The target is lactoylglutathione lyase from Chloroflexota, an enzyme of methylglyoxal detoxification. Its binding site is a stretch of strands bordered by helices and loops, with a mixture of hydrophobic and charged side chains.

Target sequence: MSIKKIDHIAIVVEELERALGVYRDALGMAVTDVREMPEQDVKMAFLPTGDSEIELLEPLSAESGIGRYLAKRGEGLHHICLEVDDIEATLADLKAKGAQLIDETPKQGAYGRIAFIHPKGAHGVLIELVERT

Starting binder sequence: SSEDEDIEIGVVSFMIFSNFDSAYREAAALTDPARARDALRRVVGGIDATLGELADNDHPHVVRAKSQLRGIRADAQALLTRLEREAAQ

Co-folded model of the target and the binder:
Amino acid sequence: MSIKKIDHIAIVVEELERALGVYRDALGMAVTDVREMPEQDVKMAFLPTGDSEIELLEPLSAESGIGRYLAKRGEGLHHICLEVDDIEATLADLKAKGAQLIDETPKQGAYGRIAFIHPKGAHGVLIELVERT
Amino acid sequence: SSEDEDIEIGVVSFMIFSNFDSAYREAAALTDPARARDALRRVVGGIDATLGELADNDHPHVVRAKSQLRGIRADAQALLTRLEREAAQ
């Protein structure tokens, strides 16, 4: 069972347009979408590169989950999503190795089945696993 | 701590919603009606499965995510119904 690729990397930022000064303007990355999700108190930008994608997340309030994350941990890497070939086998192997899982069994996501590894078990990084259909 | 746990639940709940929102937007942008119908069926089915898994979870962030998922589901089902009607013509 193996990790196939990085599906996406999410980065929390204080202000989306300032971060785009780095990612879009200085690094020259394309921006395929910018979304405001006011009921989730977040604004996002999506920047594909190869078969992967950078997602920039700007919390719109300090009371949201993303906003509290930013206040406590600052700007930077928020989570990494890894595509796997067999999520059940991957979770079973991680559990046998003593990894600290948020999800011991997969749940249904939009692109396939997903699960989350607790950041305490990954040196402070929230890891999402996705098995694409 | 309980504050750390609340932050983690909020982040995971947001990621679940964002995942389905992205999938719906991609499905709605497809130009091939057969591919669009297939993608929309997966979105609706995936949301239904997710709502079932979360049915007994009353954490405020999860309740908010479930409400948002129902909104995406309604939009996806409406588009799917229209495309199915067009295919029958």
């Amino acid at each position: 069972m193996s990790i196939k690729k990085i599906d996406h990397i999410a980065i929390v930022v204080e202000e989306l347009e300032r971060a785009l000064g780095v990612y879009r303007d200085a690094l020259g990355m394309a921006v395929t979408d910018v979304r405001e999700m006011p009921e989730q108190d977040v604004k996002m930008a999506f920047l594909p590169t190869g078969d992967s994608e950078i997602e920039l997340l700007e919390p719109l309030s300090a009371e949201s989950g993303i906003g509290r994350y930013l206040a406590k941990r600052g700007e930077g890497l928020h989570h990494i999503c890894l595509e796997v070939d067999d999520i059940e086998a991957t979770l079973a192997d991680l559990k046998a190795k003593g990894a600290q899982l948020i999800d011991e069994t997969p749940k249904q996501g939009a692109y396939g089945r997903i699960a989350f590894i607790h950041p305490k078990g990954a040196h402070g990084v929230l890891i999402e696993l996705v098995e694409r259909t | 701590s309980s504050e750390d746990e609340d932050i983690e639940i909020g982040v995971v709940s947001f990621m679940i919603f964002s995942n389905f929102d992205s999938a719906y937007r991609e499905a709605a942008a497809l130009t091939d009606p057969a591919r669009a119908r297939d993608a929309l069926r997966r979105v609706v089915g995936g949301i239904d499965a997710t709502l079932g898994e979360l049915a007994d979870n009353d954490h405020p962030h999860v309740v908010r995510a479930k409400s948002q998922l129902r909104g995406i589901r309604a939009d996806a089902q409406a588009l799917l119904t229209r495309l199915e009607r067009e295919a029958a013509q």

This 89-residue minibinder meets the site mainly through helix 1, with some contact from helices 2 and 3. All structures and binding outcomes here are computed, and none is measured.

What does Phe20Tyr, on helix 1, do to the starting design?

Prediction: It ranks far better and becomes the running best. Both rings lie against target Gly109 and Ala110, but tyrosine adds a hydrogen bond to the Gly109 backbone. That bond probably explains much of the gain, although binder Glu3 and Asp4 also form new salt bridges.

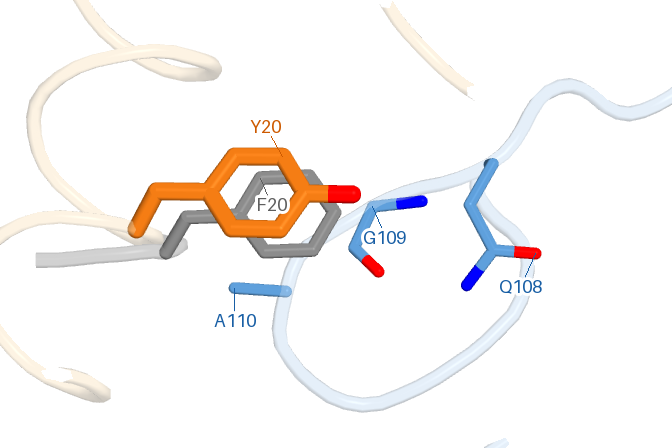
Phe20Tyr, with the old side chain in gray, the new one in orange, and target Gln108, Gly109 and Ala110 in blue. The close-ups each come from a single predicted structure, whose polar contacts are dashed; the description keeps to bonds found in a majority of the models.

How does Ala23Leu, a turn further along, compare?

Prediction: The design ranks about the same, so alanine stays. Leucine keeps the packing and backbone hydrogen bond with target Tyr111 and also reaches target Ala110, to no evident benefit.

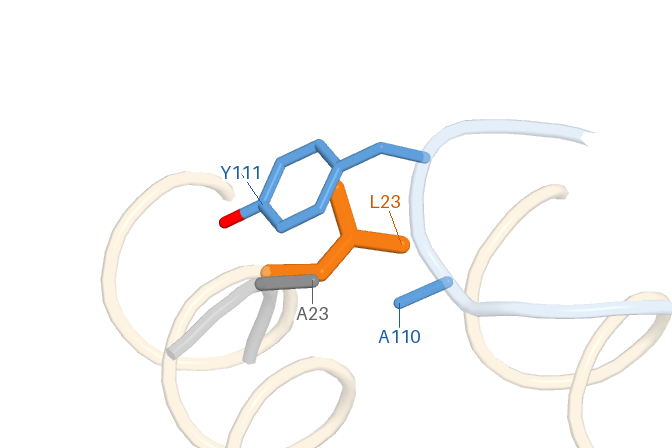
Ala23Leu beside target Ala110 and Tyr111.

What follows from Asp21Leu on helix 1?

Prediction: This design ranks worse and is dropped. Aspartate only grazes target Arg35 and Met37. Leucine settles against Met37, but binder Ser22 loses its hydrogen bond to Arg35. A negative charge may suit the arginine's surroundings better than a hydrocarbon does.

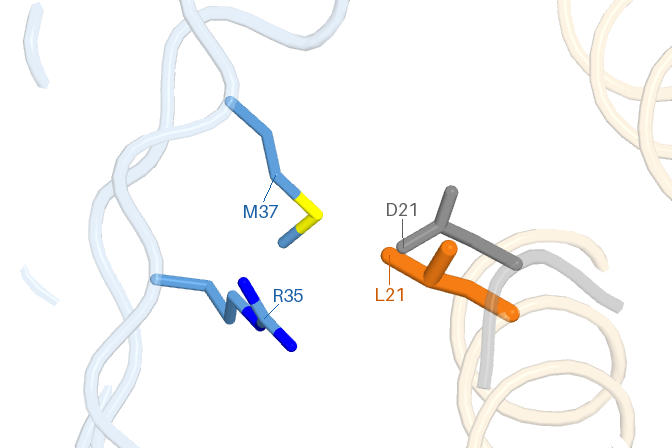
Asp21Leu with target Arg35 and Met37.

How does the neighbouring mutation Ser22Tyr fare?

Prediction: It ranks worse, and serine is retained. The ring lies against target Arg35 and Phe46 but gives up serine's hydrogen bond to Arg35, while binder Asn19 and Glu26 lose their packing with target Tyr111. The added bulk seems to disturb the local fit.

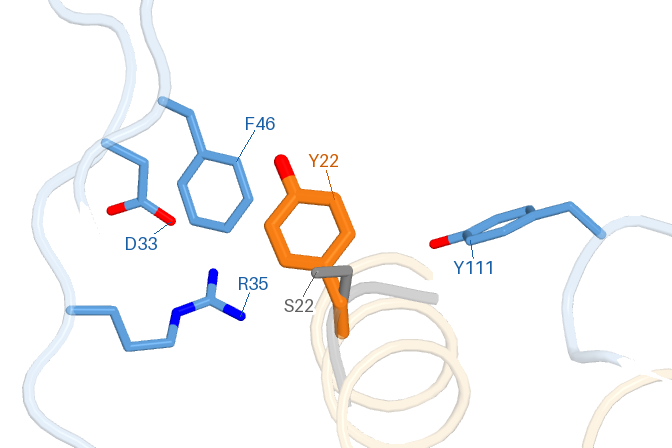
Ser22Tyr among target Asp33, Arg35, Phe46 and Tyr111.

What happens with Tyr20Phe + Asp21His, both on helix 1?

Prediction: The pair ranks far worse and is set aside. Histidine gains a hydrogen bond to target Gln40, but phenylalanine cannot make the one to target Gly109, and binder Ser22 loses its bond to target Arg35. The earlier comparison at position 20 implicates the missing hydroxyl, though histidine's own share is unknown.

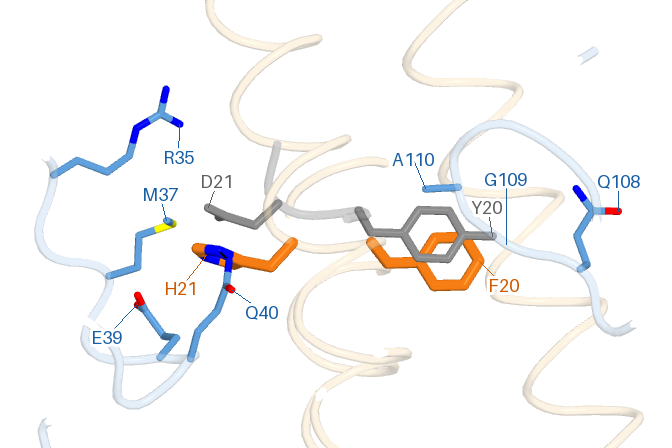
Tyr20Phe + Asp21His near target Arg35, Gln40, Gly109 and Ala110.

Where does Ser18Lys, on helix 1, place the design?

Prediction: It ranks better and is carried forward. Serine scarcely reaches target Met44, whereas lysine runs along target Met44 and Phe46 and forms a salt bridge with target Glu55. A long carbon chain with a charged tip plausibly suits this mixed surface.

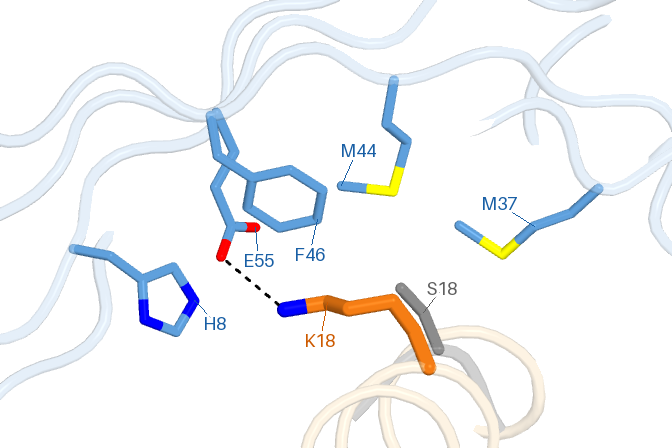
Ser18Lys with target Met44, Phe46 and Glu55.

What about Lys18His at the same position?

Prediction: The design ranks far worse, so lysine stays. Histidine still touches target Met44 and Phe46, but the salt bridge to target Glu55 is gone. Its rigid, mostly uncharged ring may be awkward to accommodate here, with no charge pairing to compensate.

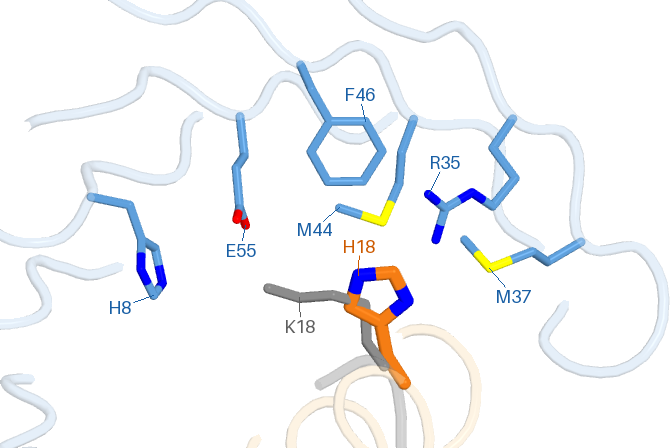
Lys18His near target Met37, Met44, Phe46 and Glu55.

How does Ile16Tyr, on helix 1, compare with the running best?

Prediction: The two rank about level, and isoleucine remains. Tyrosine rests on target Ile114, which isoleucine merely brushes. Elsewhere, binder Glu8 trades its contacts with target His118 for a salt bridge to target Arg73, so gains and losses may cancel.

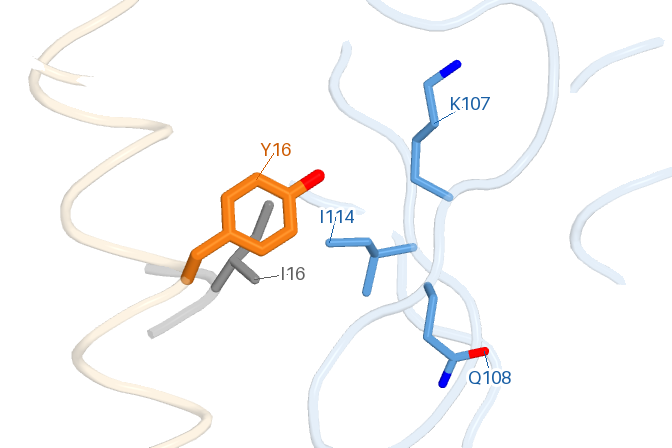
Ile16Tyr beside target Lys107, Gln108 and Ile114.

What is the effect of Ser22Trp on helix 1?

Prediction: It ranks far worse and is discarded. Tryptophan spreads over target Asp33, Arg35, Phe46 and Tyr111, and hydrogen-bonds to Tyr111 where serine bonds to Arg35. Meanwhile, binder Phe14 and Lys18 lose some packing. As with tyrosine, a large ring here appears to cost contacts elsewhere along the helix.

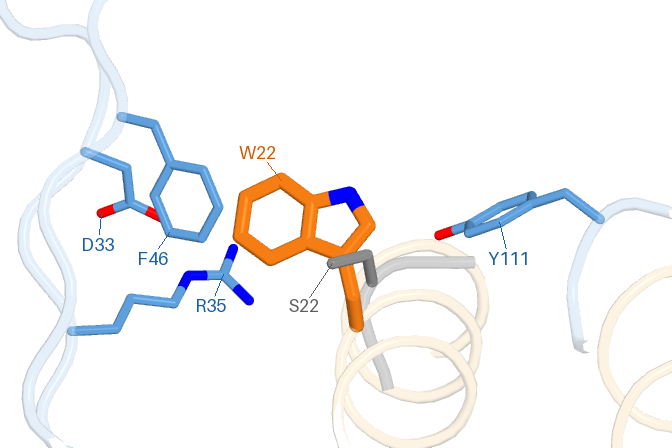
Ser22Trp among target Asp33, Arg35, Phe46 and Tyr111.

How does Met15Ile, in the middle of helix 1, turn out?

Prediction: This design ranks better and takes over as the running best. Both side chains sit against target His79 and Phe116, so the contacts offer no clear explanation. The less flexible isoleucine may give up less freedom on binding.

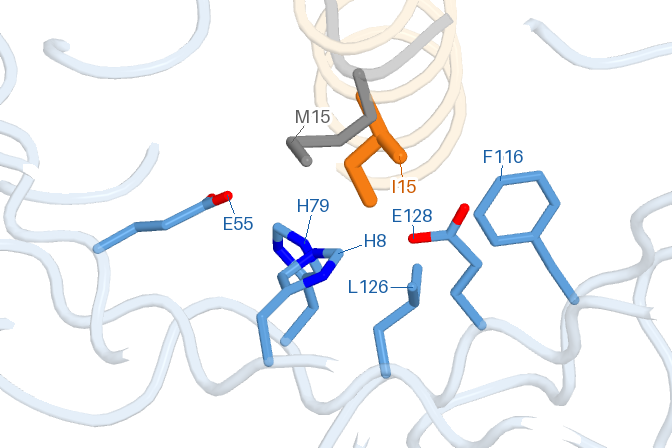
Met15Ile with target His79, Phe116, Leu126 and Glu128.

What comes of Phe14Ala + Asn19Arg on helix 1?

Prediction: Together they rank far worse, and neither is kept. Phenylalanine covers target Val42, Leu57 and Ile66, of which alanine reaches only Ile66. Arginine exchanges asparagine's hydrogen bond to target Glu128 for a salt bridge with target Glu55. Uncovering the hydrophobic patch is a likely cost, but the two effects cannot be separated.

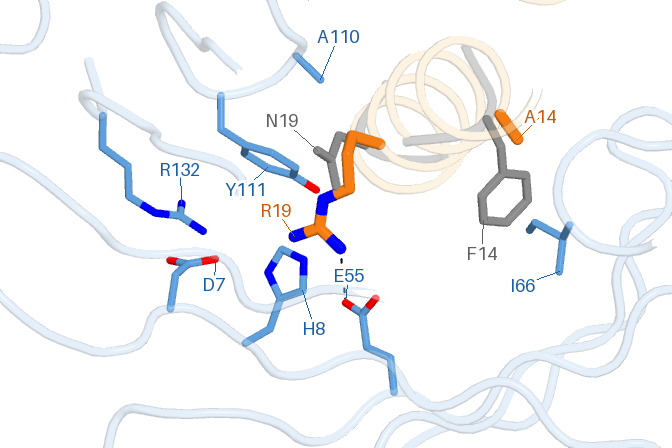
Phe14Ala + Asn19Arg near target His8, Glu55, Ile66 and Tyr111.

How does the design respond to Tyr20Gln on helix 1?

Prediction: It ranks far worse, leaving tyrosine in place. Glutamine touches target Ala110 but loses both the packing and the hydrogen bond at target Gly109. A polar group alone seems insufficient, and the ring probably holds the hydroxyl where the target backbone can use it.

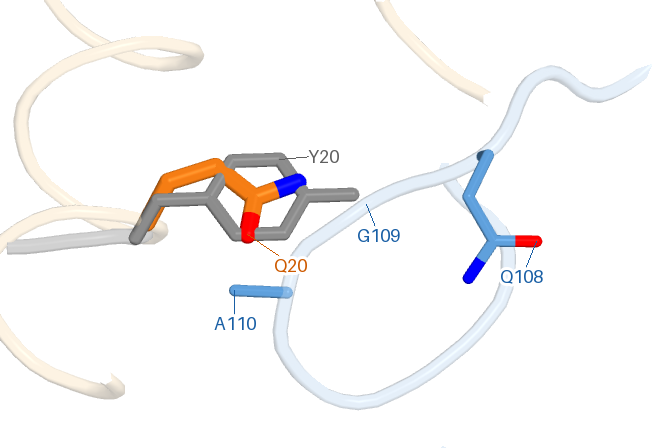
Tyr20Gln beside target Gln108, Gly109 and Ala110.

What does Val11Gln + Ala49Val do, on helices 1 and 2 respectively?

Prediction: The combination ranks better, and both mutations join the running best. Glutamine preserves valine's contacts with target Tyr69, His78 and Leu126 and adds a hydrogen bond to the His78 backbone. Binder position 49 touches target Gln108 either way. The new bond is a plausible cause, though this design alone cannot assign credit.

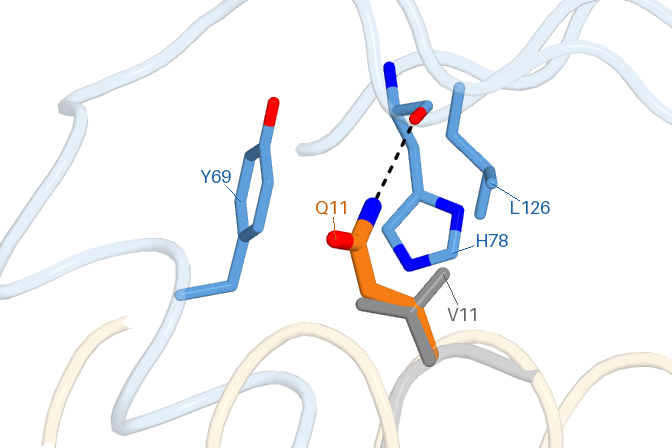
Val11Gln with target Tyr69, His78 and Leu126.

Where does Ile7Tyr + Asn19Glu, on helix 1, rank?

Prediction: It ranks about the same and is not adopted. Tyrosine keeps isoleucine's contact with target Tyr69 and touches target Gly65 instead of Lys72. Glutamate replaces the hydrogen bond to target Glu128 with a close approach of like charges. That would normally be unfavorable, so the cost may be small or offset by the other mutation.

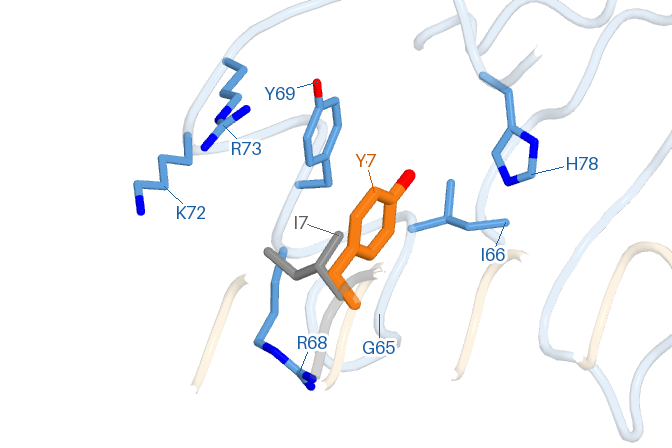
Ile7Tyr near target Gly65, Tyr69 and Lys72.

What happens when Lys18Ser restores the starting residue on helix 1?

Prediction: The rank is essentially unchanged, and lysine stays. Serine gives up the salt bridge to target Glu55 and most contact with target Met37 and Met44, while binder Arg64 gains a salt bridge to target Asp41. Lysine's earlier advantage therefore seems to depend on the rest of the design.

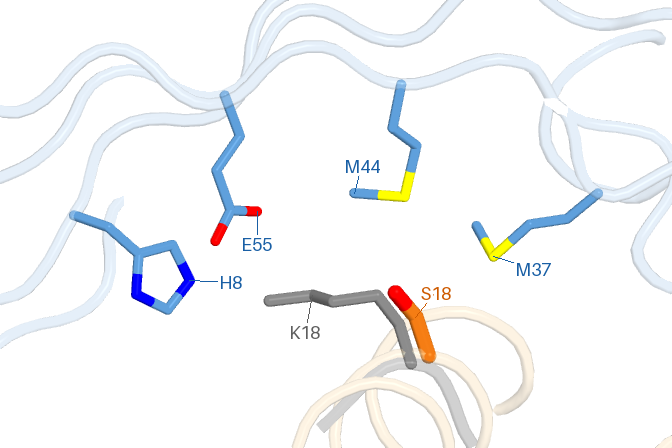
Lys18Ser with target Met37, Met44 and Glu55.

How does the reversal Val49Ala, on helix 2, fare?

Prediction: It ranks level with the running best, which keeps valine. Either residue rests against target Gln108. This points to Val11Gln as the source of the gain from Val11Gln + Ala49Val.

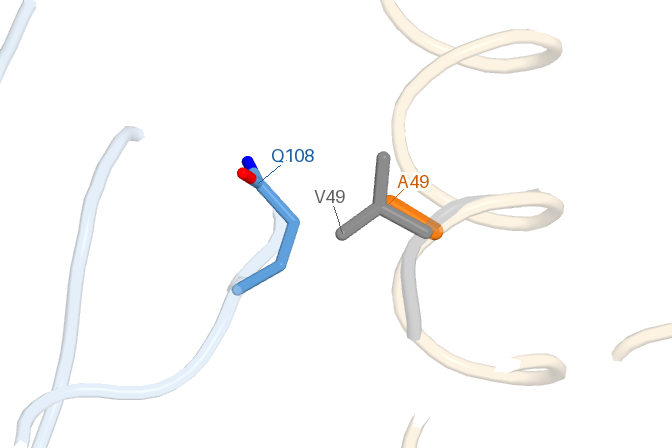
Val49Ala beside target Gln108.

What results from Glu8Ile, early in helix 1?

Prediction: The design ranks about the same, so glutamate is retained. Isoleucine lies against target His118 and Pro119 without glutamate's hydrogen bond to His118. Binder Glu5 bonds to that histidine instead, which may compensate.

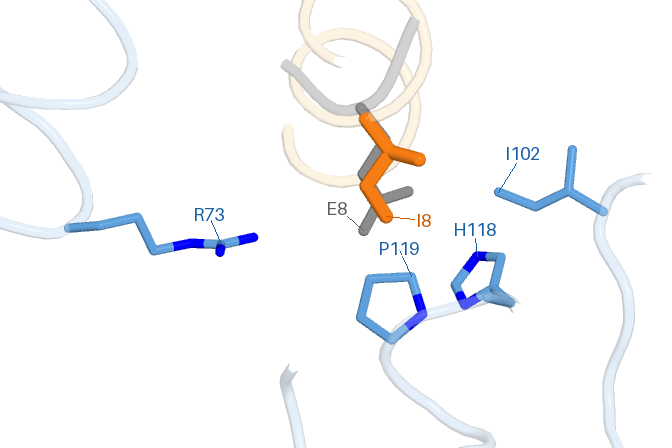
Glu8Ile near target His118 and Pro119.

The best design overall carries Val11Gln + Met15Ile + Ser18Lys + Phe20Tyr + Ala49Val. It ranks far better than the start, and its interface is predicted with confidence.

Final binder sequence: SSEDEDIEIGQVSFIIFKNYDSAYREAAALTDPARARDALRRVVGGIDVTLGELADNDHPHVVRAKSQLRGIRADAQALLTRLEREAAQ

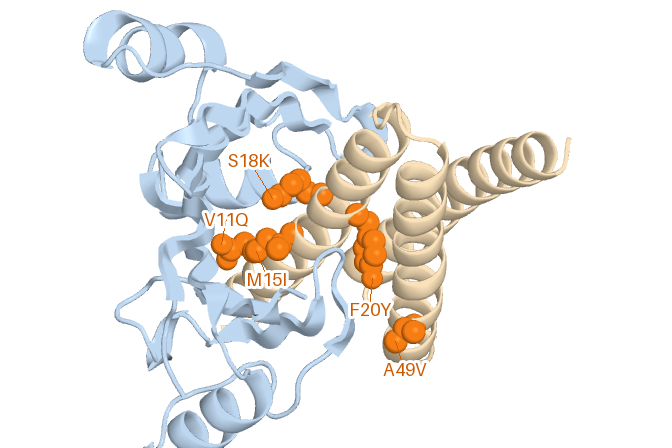
The whole final complex, with the target in pale blue, the binder in pale orange and side chains that differ from the start as orange spheres.

Against this target, the predictions favor a helix that combines hydrophobic packing with hydrogen bonds to the target backbone. The clearest preference is tyrosine at binder position 20, bonded to target Gly109, and glutamine at 11 appears to play a similar part at target His78. Between them, isoleucine is preferred over methionine at 15, while Phe14 covers a hydrophobic patch, though it is never varied alone. Near target Arg35, the favored binder residues are small and polar: aspartate at 21 and serine at 22. Lysine at 18 pairs with target Glu55, but serine does about as well in the final setting. Binder positions 8, 16, 23 and 49 tolerate the alternatives tried.

The predictions argue against large rings at 22, histidine at 18, leucine at 21, phenylalanine or glutamine at 20, and the pair Phe14Ala + Asn19Arg. They favor well-placed side chains over those that simply touch more of the target.